# Substitutions in a minibinder against ribosomal protein eL19

The surface that this binder covered on the large ribosomal subunit protein eL19 was mostly helical, with exposed leucine, methionine and isoleucine side chains among lysines, arginines and tyrosines. The 90-residue binder lay against it mainly through helices 2 and 5 and the adjoining loops. All structures and binding outcomes described here were computed from modeled complexes, and none was measured.

Target sequence: MNLKVKKRIAKELFHVGEKRIWIDPTRSKEVKEAITKKDIKSLVKKGIILVKQEKNQSRFRIRKSKMQKSKGRGRGIGSRKGASNARLNRKMQWIIKIRNQKDLLKSLRDRSLISRRNYRILYRKAKGGFFRSRRHIQIYLQEHKLMENGTK

Starting binder: GPAEEARRELRGFLREAERNGEEKYAAILRQILKNFNDEKVILYAMAFRALAEQGPEAAKAVLRARVAELEDDEDYEPDVEFMRIFLEVL

Folding the sequences together gives this model.
Amino acid sequence: MNLKVKKRIAKELFHVGEKRIWIDPTRSKEVKEAITKKDIKSLVKKGIILVKQEKNQSRFRIRKSKMQKSKGRGRGIGSRKGASNARLNRKMQWIIKIRNQKDLLKSLRDRSLISRRNYRILYRKAKGGFFRSRRHIQIYLQEHKLMENGTK
Amino acid sequence: GPAEEARRELRGFLREAERNGEEKYAAILRQILKNFNDEKVILYAMAFRALAEQGPEAAKAVLRARVAELEDDEDYEPDVEFMRIFLEVL
Repeated sequence: MNLKVKKRIAKELFHVGEKRIWIDPTRSKEVKEAITKKDIKSLVKKGIILVKQEKNQSRFRIRKSKMQKSKGRGRGIGSRKGASNARLNRKMQWIIKIRNQKDLLKSLRDRSLISRRNYRILYRKAKGGFFRSRRHIQIYLQEHKLMENGTK
Repeated sequence: GPAEEARRELRGFLREAERNGEEKYAAILRQILKNFNDEKVILYAMAFRALAEQGPEAAKAVLRARVAELEDDEDYEPDVEFMRIFLEVL
């Protein structure tokens, strides 16, 4: 019942056609509980309701895609399929490496094994590529006596 | 549970991406399945579900909402950067 009404409210709120409104079917209960326009806006912010873009923008994208193909380098010398994935994989693995090091440092901070000041310093070093691994961080902490022996 | 269901969905999306030659999506899916904990896989399952059902703009909306929530939190800086990589691919 009320999903149709909620779609109508969203249509009016965002000035789009009803076909442009997507509602997450796994979260329809939350959508049914929304009462105000503010509630509907919150659901859009959370990604539970989505506003799809007009087809007109794809016309511009189509023209751009054709221009890239006419260069004969959709995947080019520096963007060949293998090279493009290799750069993407290196970028992702760099980020994951930094995340894993941050997770170690965050765990130490949250257990009061390093100070918040030292956490910030060590994380900046990690982002700069100073640490090769989590083991390198552990050795560094030991060598520089940065571990705290009591609760903070 | 929800995380197991999310991983099952993501593995399904990976097989589909590989079948269709969507190699950038496949690369992203492999990293998520290999390296991300249960909380994070649920987000990415949502994003890929939105992509499959509604298209790239729906997936972007899911990711942008989470980026907006976390972008000022230093503890989540690498997670935000990964989401931005995914946004670039979409």

Each design was compared with its parent sequence, meaning the best one up to that point.

## 1. Q31L

Binder Gln31, on helix 2, rested against target Met92 and Ile96. Compared with the parent sequence, Q31L was predicted to reduce affinity. Leucine looked chemically suited to these neighbors, but the complex could not be modeled reliably, leaving the loss unexplained.

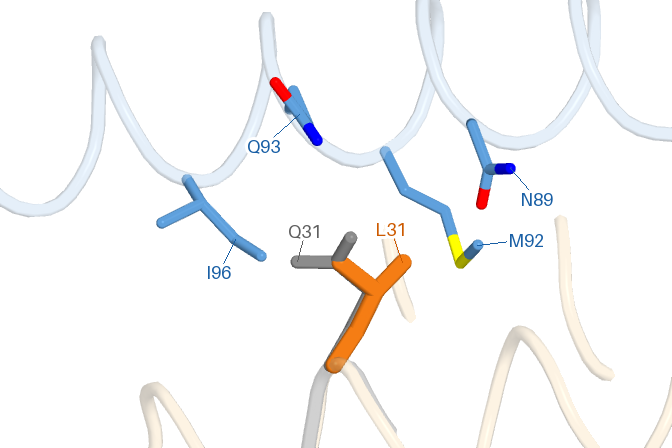
Q31L on the parent pose, with the old side chain gray, the new one orange, and target Asn89, Met92, Gln93 and Ile96 blue. These views use one predicted model apiece and draw its polar contacts as dashes; only those that persist from model to model count as bonds in the text.

## 2. Q54F

Gln54, on binder helix 3, touched target Lys52. With Q54F, predicted affinity fell. The phenylalanine met target Trp22, Leu50, Val51 and Lys52 as the binder shifted, so reaching this patch may have compromised the fit elsewhere.

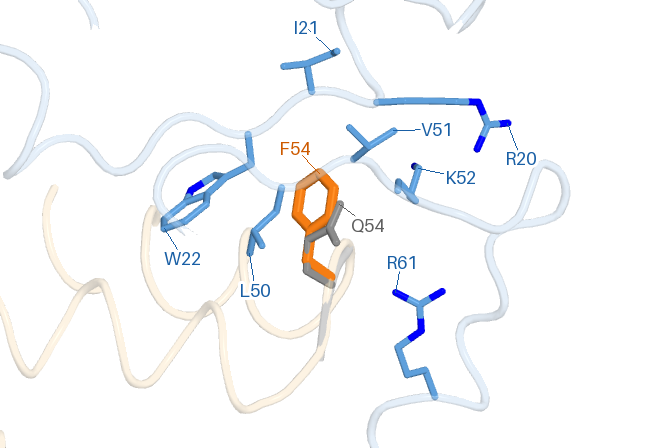
Q54F near target Trp22, Leu50, Val51 and Lys52, with the parent overlaid on the new pose.

## 3. D75K

Binder loop residue Asp75 formed a salt bridge with target Arg109, touched Lys106, and made a hydrogen bond to Tyr119 and a backbone one to Lys102. The predicted outcome of D75K was a large loss of affinity. No dependable pose emerged, but the basic neighbors probably repelled the lysine.

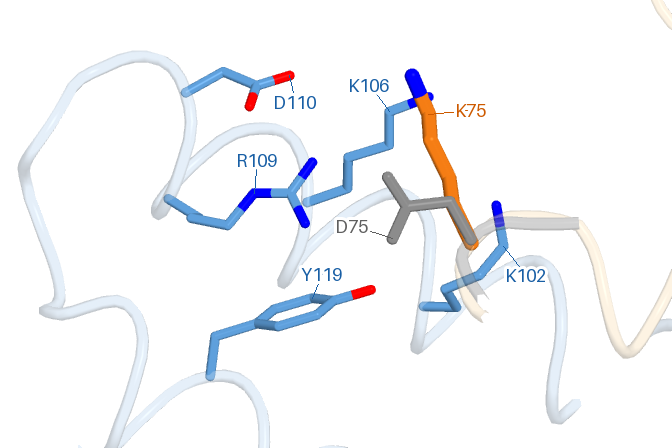
D75K on the parent pose, near target Lys102, Lys106, Arg109 and Tyr119.

## 4. K24H

Lys24, on binder helix 2, lay against target Leu88. For the K24H variant, computed affinity declined sharply. Its placement was uncertain, though a short, rigid histidine may be unable to reproduce the packing of lysine's long aliphatic stem.

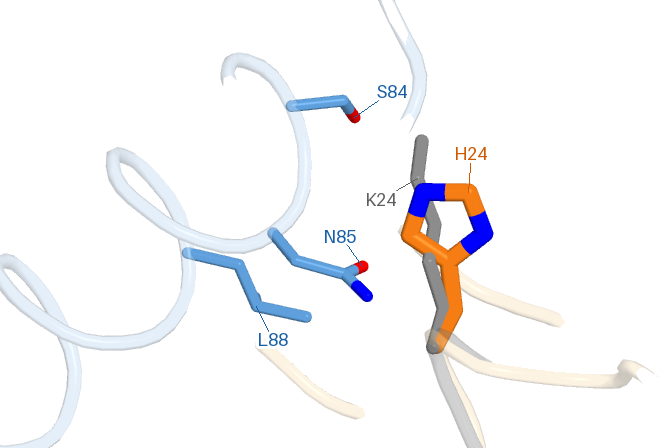
K24H on the parent pose, beside target Ser84, Asn85 and Leu88.

## 5. V89A

Val89, near the end of binder helix 5, also touched target Leu88. The binder bearing V89A was expected to hold the target less well than the parent sequence. The model gave no trustworthy arrangement, but alanine was plausibly too small to cover the leucine.

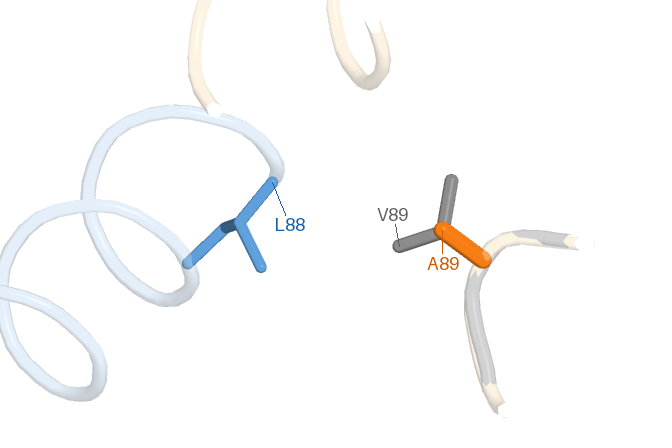
V89A on the parent pose, beside target Leu88.

## 6. E77T

Glu77, on binder helix 5, made a salt bridge with target Lys127. E77T was predicted to weaken binding relative to the parent sequence. The new contacts could not be assigned, although losing the charge pair was a likely cause.

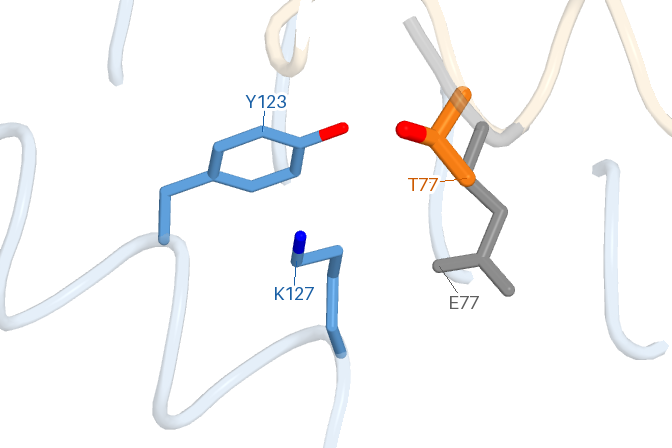
E77T with target Tyr123 and Lys127.

## 7. P78I

Pro78, early in binder helix 5, sat among target Arg99, Lys102 and Tyr123. When the binder carried P78I, modeled affinity fell steeply. No reliable pose was found. Proline's compact ring may both fit this niche and shape the start of the helix in a way isoleucine cannot.

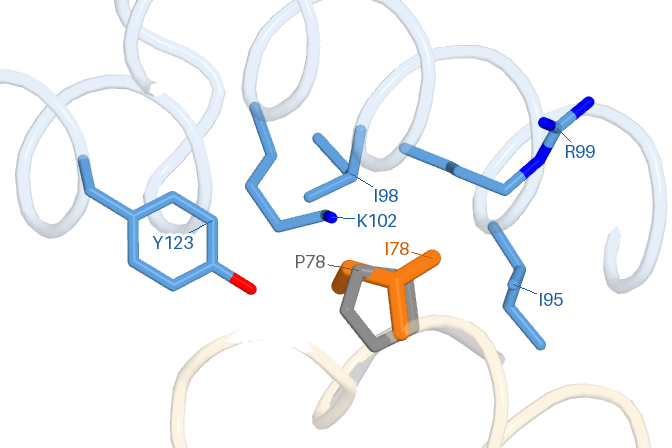
P78I on the parent pose, among target Ile95, Ile98, Arg99, Lys102 and Tyr123.

## 8. E88Y

Glu88, on binder helix 5, formed a salt bridge with target Lys91. For E88Y, the prediction was a loss of affinity. The geometry remained uncertain, but a bulky neutral ring presumably gave up the attraction to the lysine.

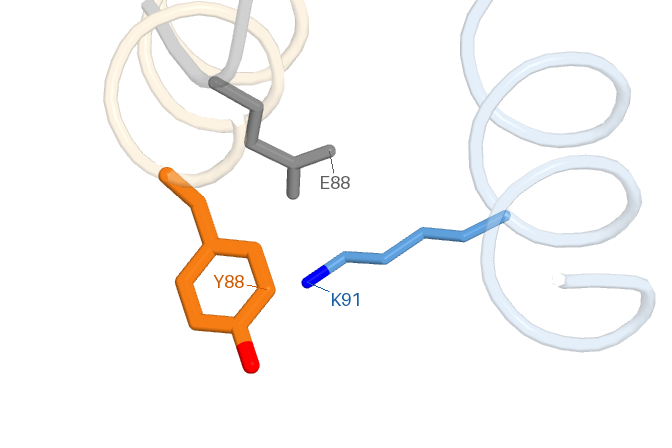
E88Y with target Lys91.

## 9. E23V

Glu23, on binder helix 2, hydrogen-bonded to target Asn85. For the E23V variant, predicted affinity held roughly steady. Valine leaned on Asn85 in a shifted pose, suggesting that packing could replace the hydrogen bond. The substitution was not carried forward.

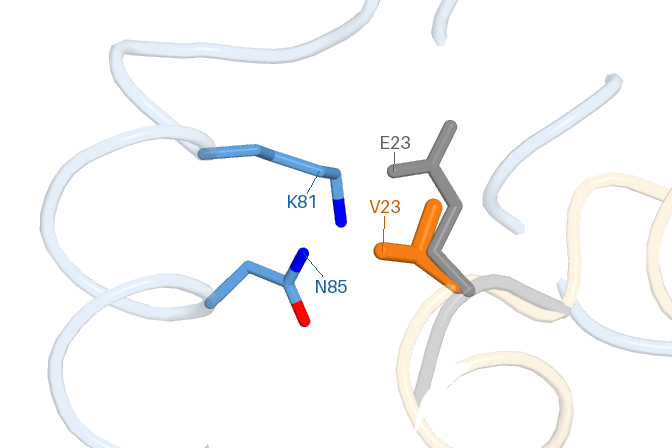
E23V near target Lys81 and Asn85, with the parent overlaid on the new pose.

## 10. E74N

Binder loop residue Glu74 touched target Tyr123. The binder bearing E74N was predicted to bind less tightly than the parent sequence. It could not be placed with confidence, but removing a negative charge near so basic a surface may have contributed.

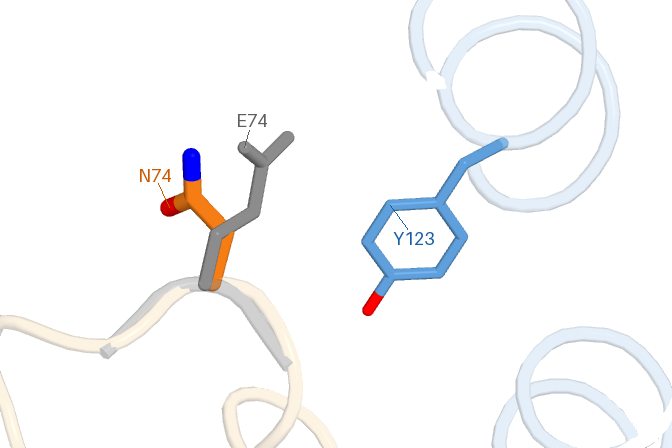
E74N on the parent pose, beside target Tyr123.

## 11. F82K

Phe82, on binder helix 5, packed against target Met92 and Ile96. F82K was predicted to reduce affinity greatly. No credible complex emerged, probably because a charge had replaced an aromatic ring in the hydrophobic middle of the interface.

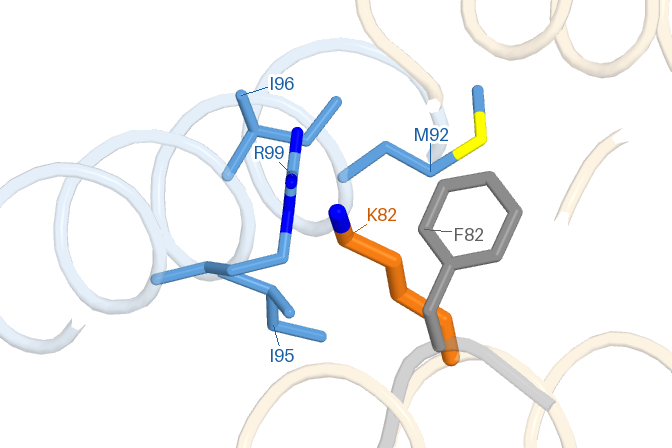
F82K on the parent pose, facing target Met92, Ile95, Ile96 and Arg99.

## 12. N35M

Asn35, at the end of binder helix 2, touched target Ile96 and made a backbone hydrogen bond with Arg99. With N35M, computed affinity dropped far below that of the parent sequence. The new contacts were unresolved. Asparagine often supports the turn out of a helix, a role methionine may have filled poorly.

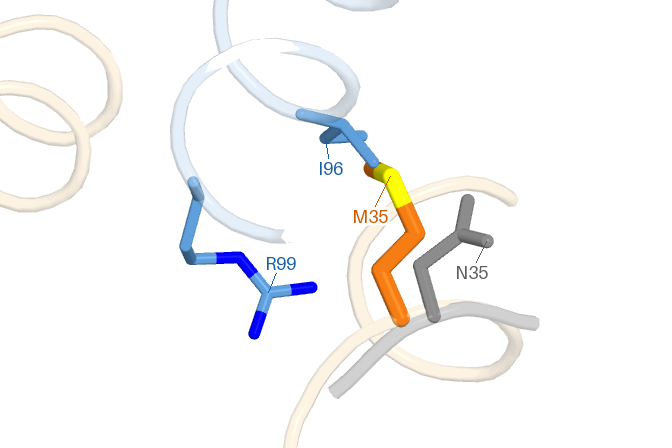
N35M on the parent pose, near target Ile96 and Arg99.

## 13. I85V

Ile85, on binder helix 5, contacted target Lys91, Met92 and Ile95. The predicted outcome of I85V was a gain of affinity. Valine retained only the Lys91 contact, but the binder shifted and its Phe82 reached target Ile95. The smaller side chain may have let the helix seat better. This design became the parent sequence.

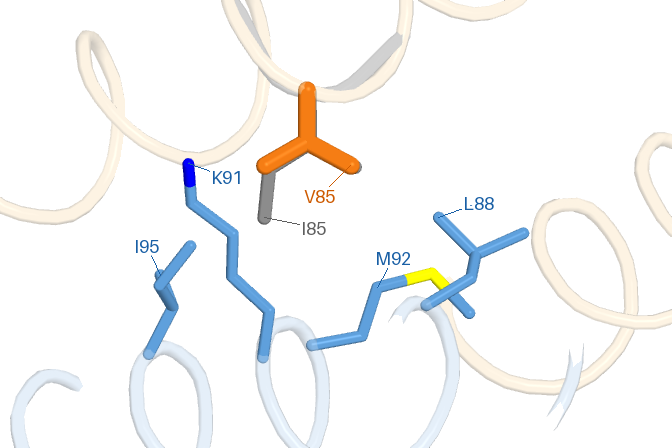
I85V near target Leu88, Lys91, Met92 and Ile95, with the previous binder overlaid on the new pose.

## 14. A27I

Ala27, on binder helix 2, only grazed target Asn89 and Met92. For the A27I variant, modeled affinity improved. Isoleucine reached target Asn85, Leu88 and Asn89, apparently filling vacant space.

As the pose adjusted, binder Glu23 packed against target Asn85, while binder Lys24 and Gln31 gained hydrogen bonds to Asn85 and Asn89, respectively. Binder Phe13 lost contact with target Phe60, and binder Asn35 lost its backbone bond with Arg99. The parent sequence now carried A27I+I85V.

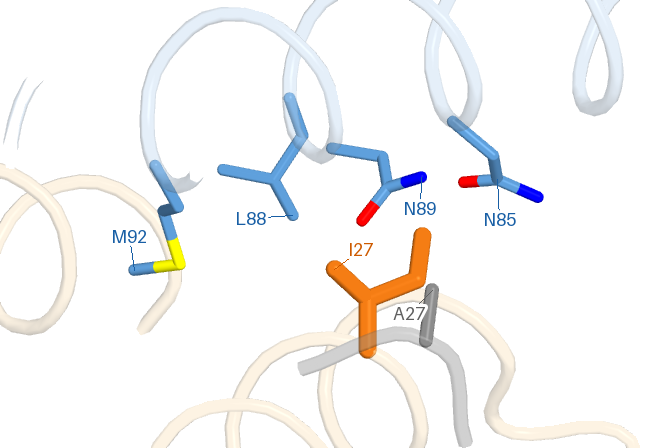
A27I with target Asn85, Leu88, Asn89 and Met92.

## 15. Q31L

In this background, binder Gln31 hydrogen-bonded to target Asn89 and touched Met92. The binder bearing Q31L was predicted to hold the target better than the parent sequence. Leucine packed against target Met92, Gln93 and Ile96 in a shifted pose, while binder Ile27 and Glu69 lost their respective contacts with target Leu88 and Lys45.

The same substitution had been unfavorable in the starting binder, so A27I+I85V may have repositioned helix 2 enough for leucine to use the hydrophobic patch. Q31L was kept.

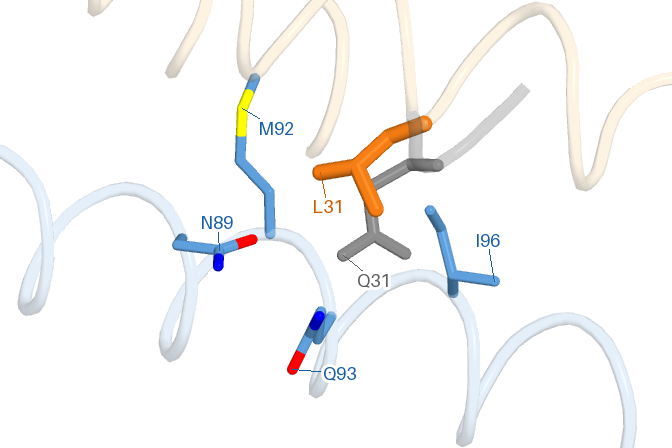
Q31L with target Asn89, Met92, Gln93 and Ile96.

## 16. A52K

Ala52, on binder helix 3, made only glancing contact with target Phe60 and Arg61. A52K was predicted to leave affinity about the same. The pose shifted and binder Asn35 regained its backbone bond with target Arg99, but the lysine found no lasting partner, which may explain the indifference. It was not retained.

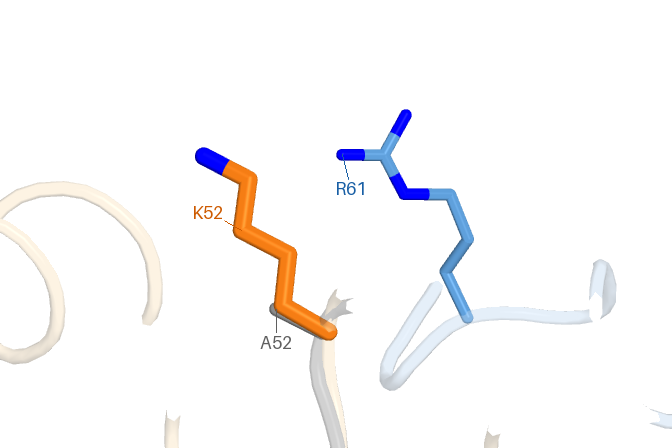
A52K near target Arg61, with the parent overlaid on the new pose.

## 17. E18R

Glu18, on binder helix 1, had no persistent contact with the target. With E18R, expected affinity stayed about level. Arginine made none either and was probably too distant to matter, although binder Asp75 gained a backbone hydrogen bond with target Lys106. The parent sequence stood.

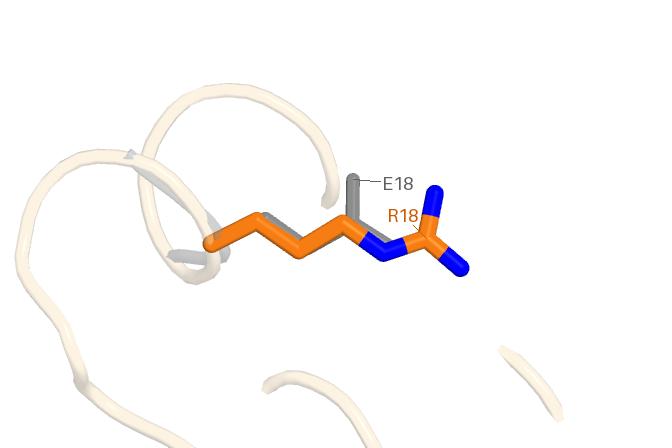
E18R with the parent overlaid on the new pose and no target residue near enough to draw.

## 18. D75W

In the current parent sequence, binder Asp75 touched target Lys106 and formed a salt bridge with Arg109. The prediction for D75W was a loss of affinity. Tryptophan lay against both residues in a shifted pose, but the salt bridge was gone. Together with D75K, this suggested that the position depended on negative charge.

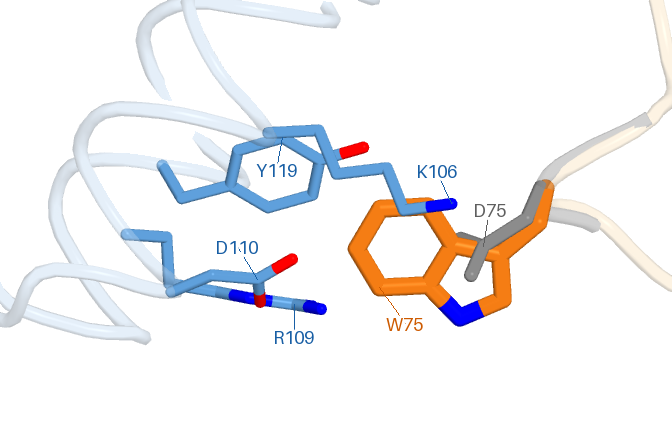
D75W near target Lys106, Arg109, Asp110 and Tyr119, with the parent overlaid on the new pose.

## What the target wants from a binder

The best design was A27I+Q31L+I85V, which had a confidently modeled interface and was predicted to bind far better than the starting binder.

Final sequence: GPAEEARRELRGFLREAERNGEEKYAIILRLILKNFNDEKVILYAMAFRALAEQGPEAAKAVLRARVAELEDDEDYEPDVEFMRVFLEVL

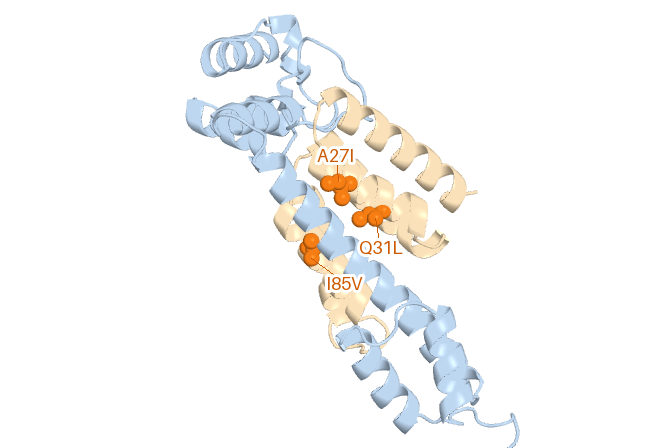
The final complex, with the target pale blue, the binder pale orange and the side chains of A27I+Q31L+I85V as orange spheres.

The predictions favored well-fitted hydrophobic cover for target Leu88, Met92, Ile95 and Ile96, supplied by binder Ile28, Leu31, Phe36, Phe82, Val85 and Val89. Size and context both mattered: isoleucine was preferred to alanine at binder position 27, valine to isoleucine at 85, and leucine to glutamine at 31 only once the other two substitutions were present.

Around this patch, the models favored acidic side chains facing basic ones, with binder Asp75, Glu77 and Asp79 paired to target Arg109, Lys127 and Arg99, respectively. They also favored keeping binder Lys24, Asn35 and Pro78, although each was compared with just one alternative. The changes to avoid in the binder were a positive charge at 75 or 82, removal of the acids at 74, 75, 77 or 88, a smaller side chain at 89, and phenylalanine at 54, where added contacts came with weaker predicted binding.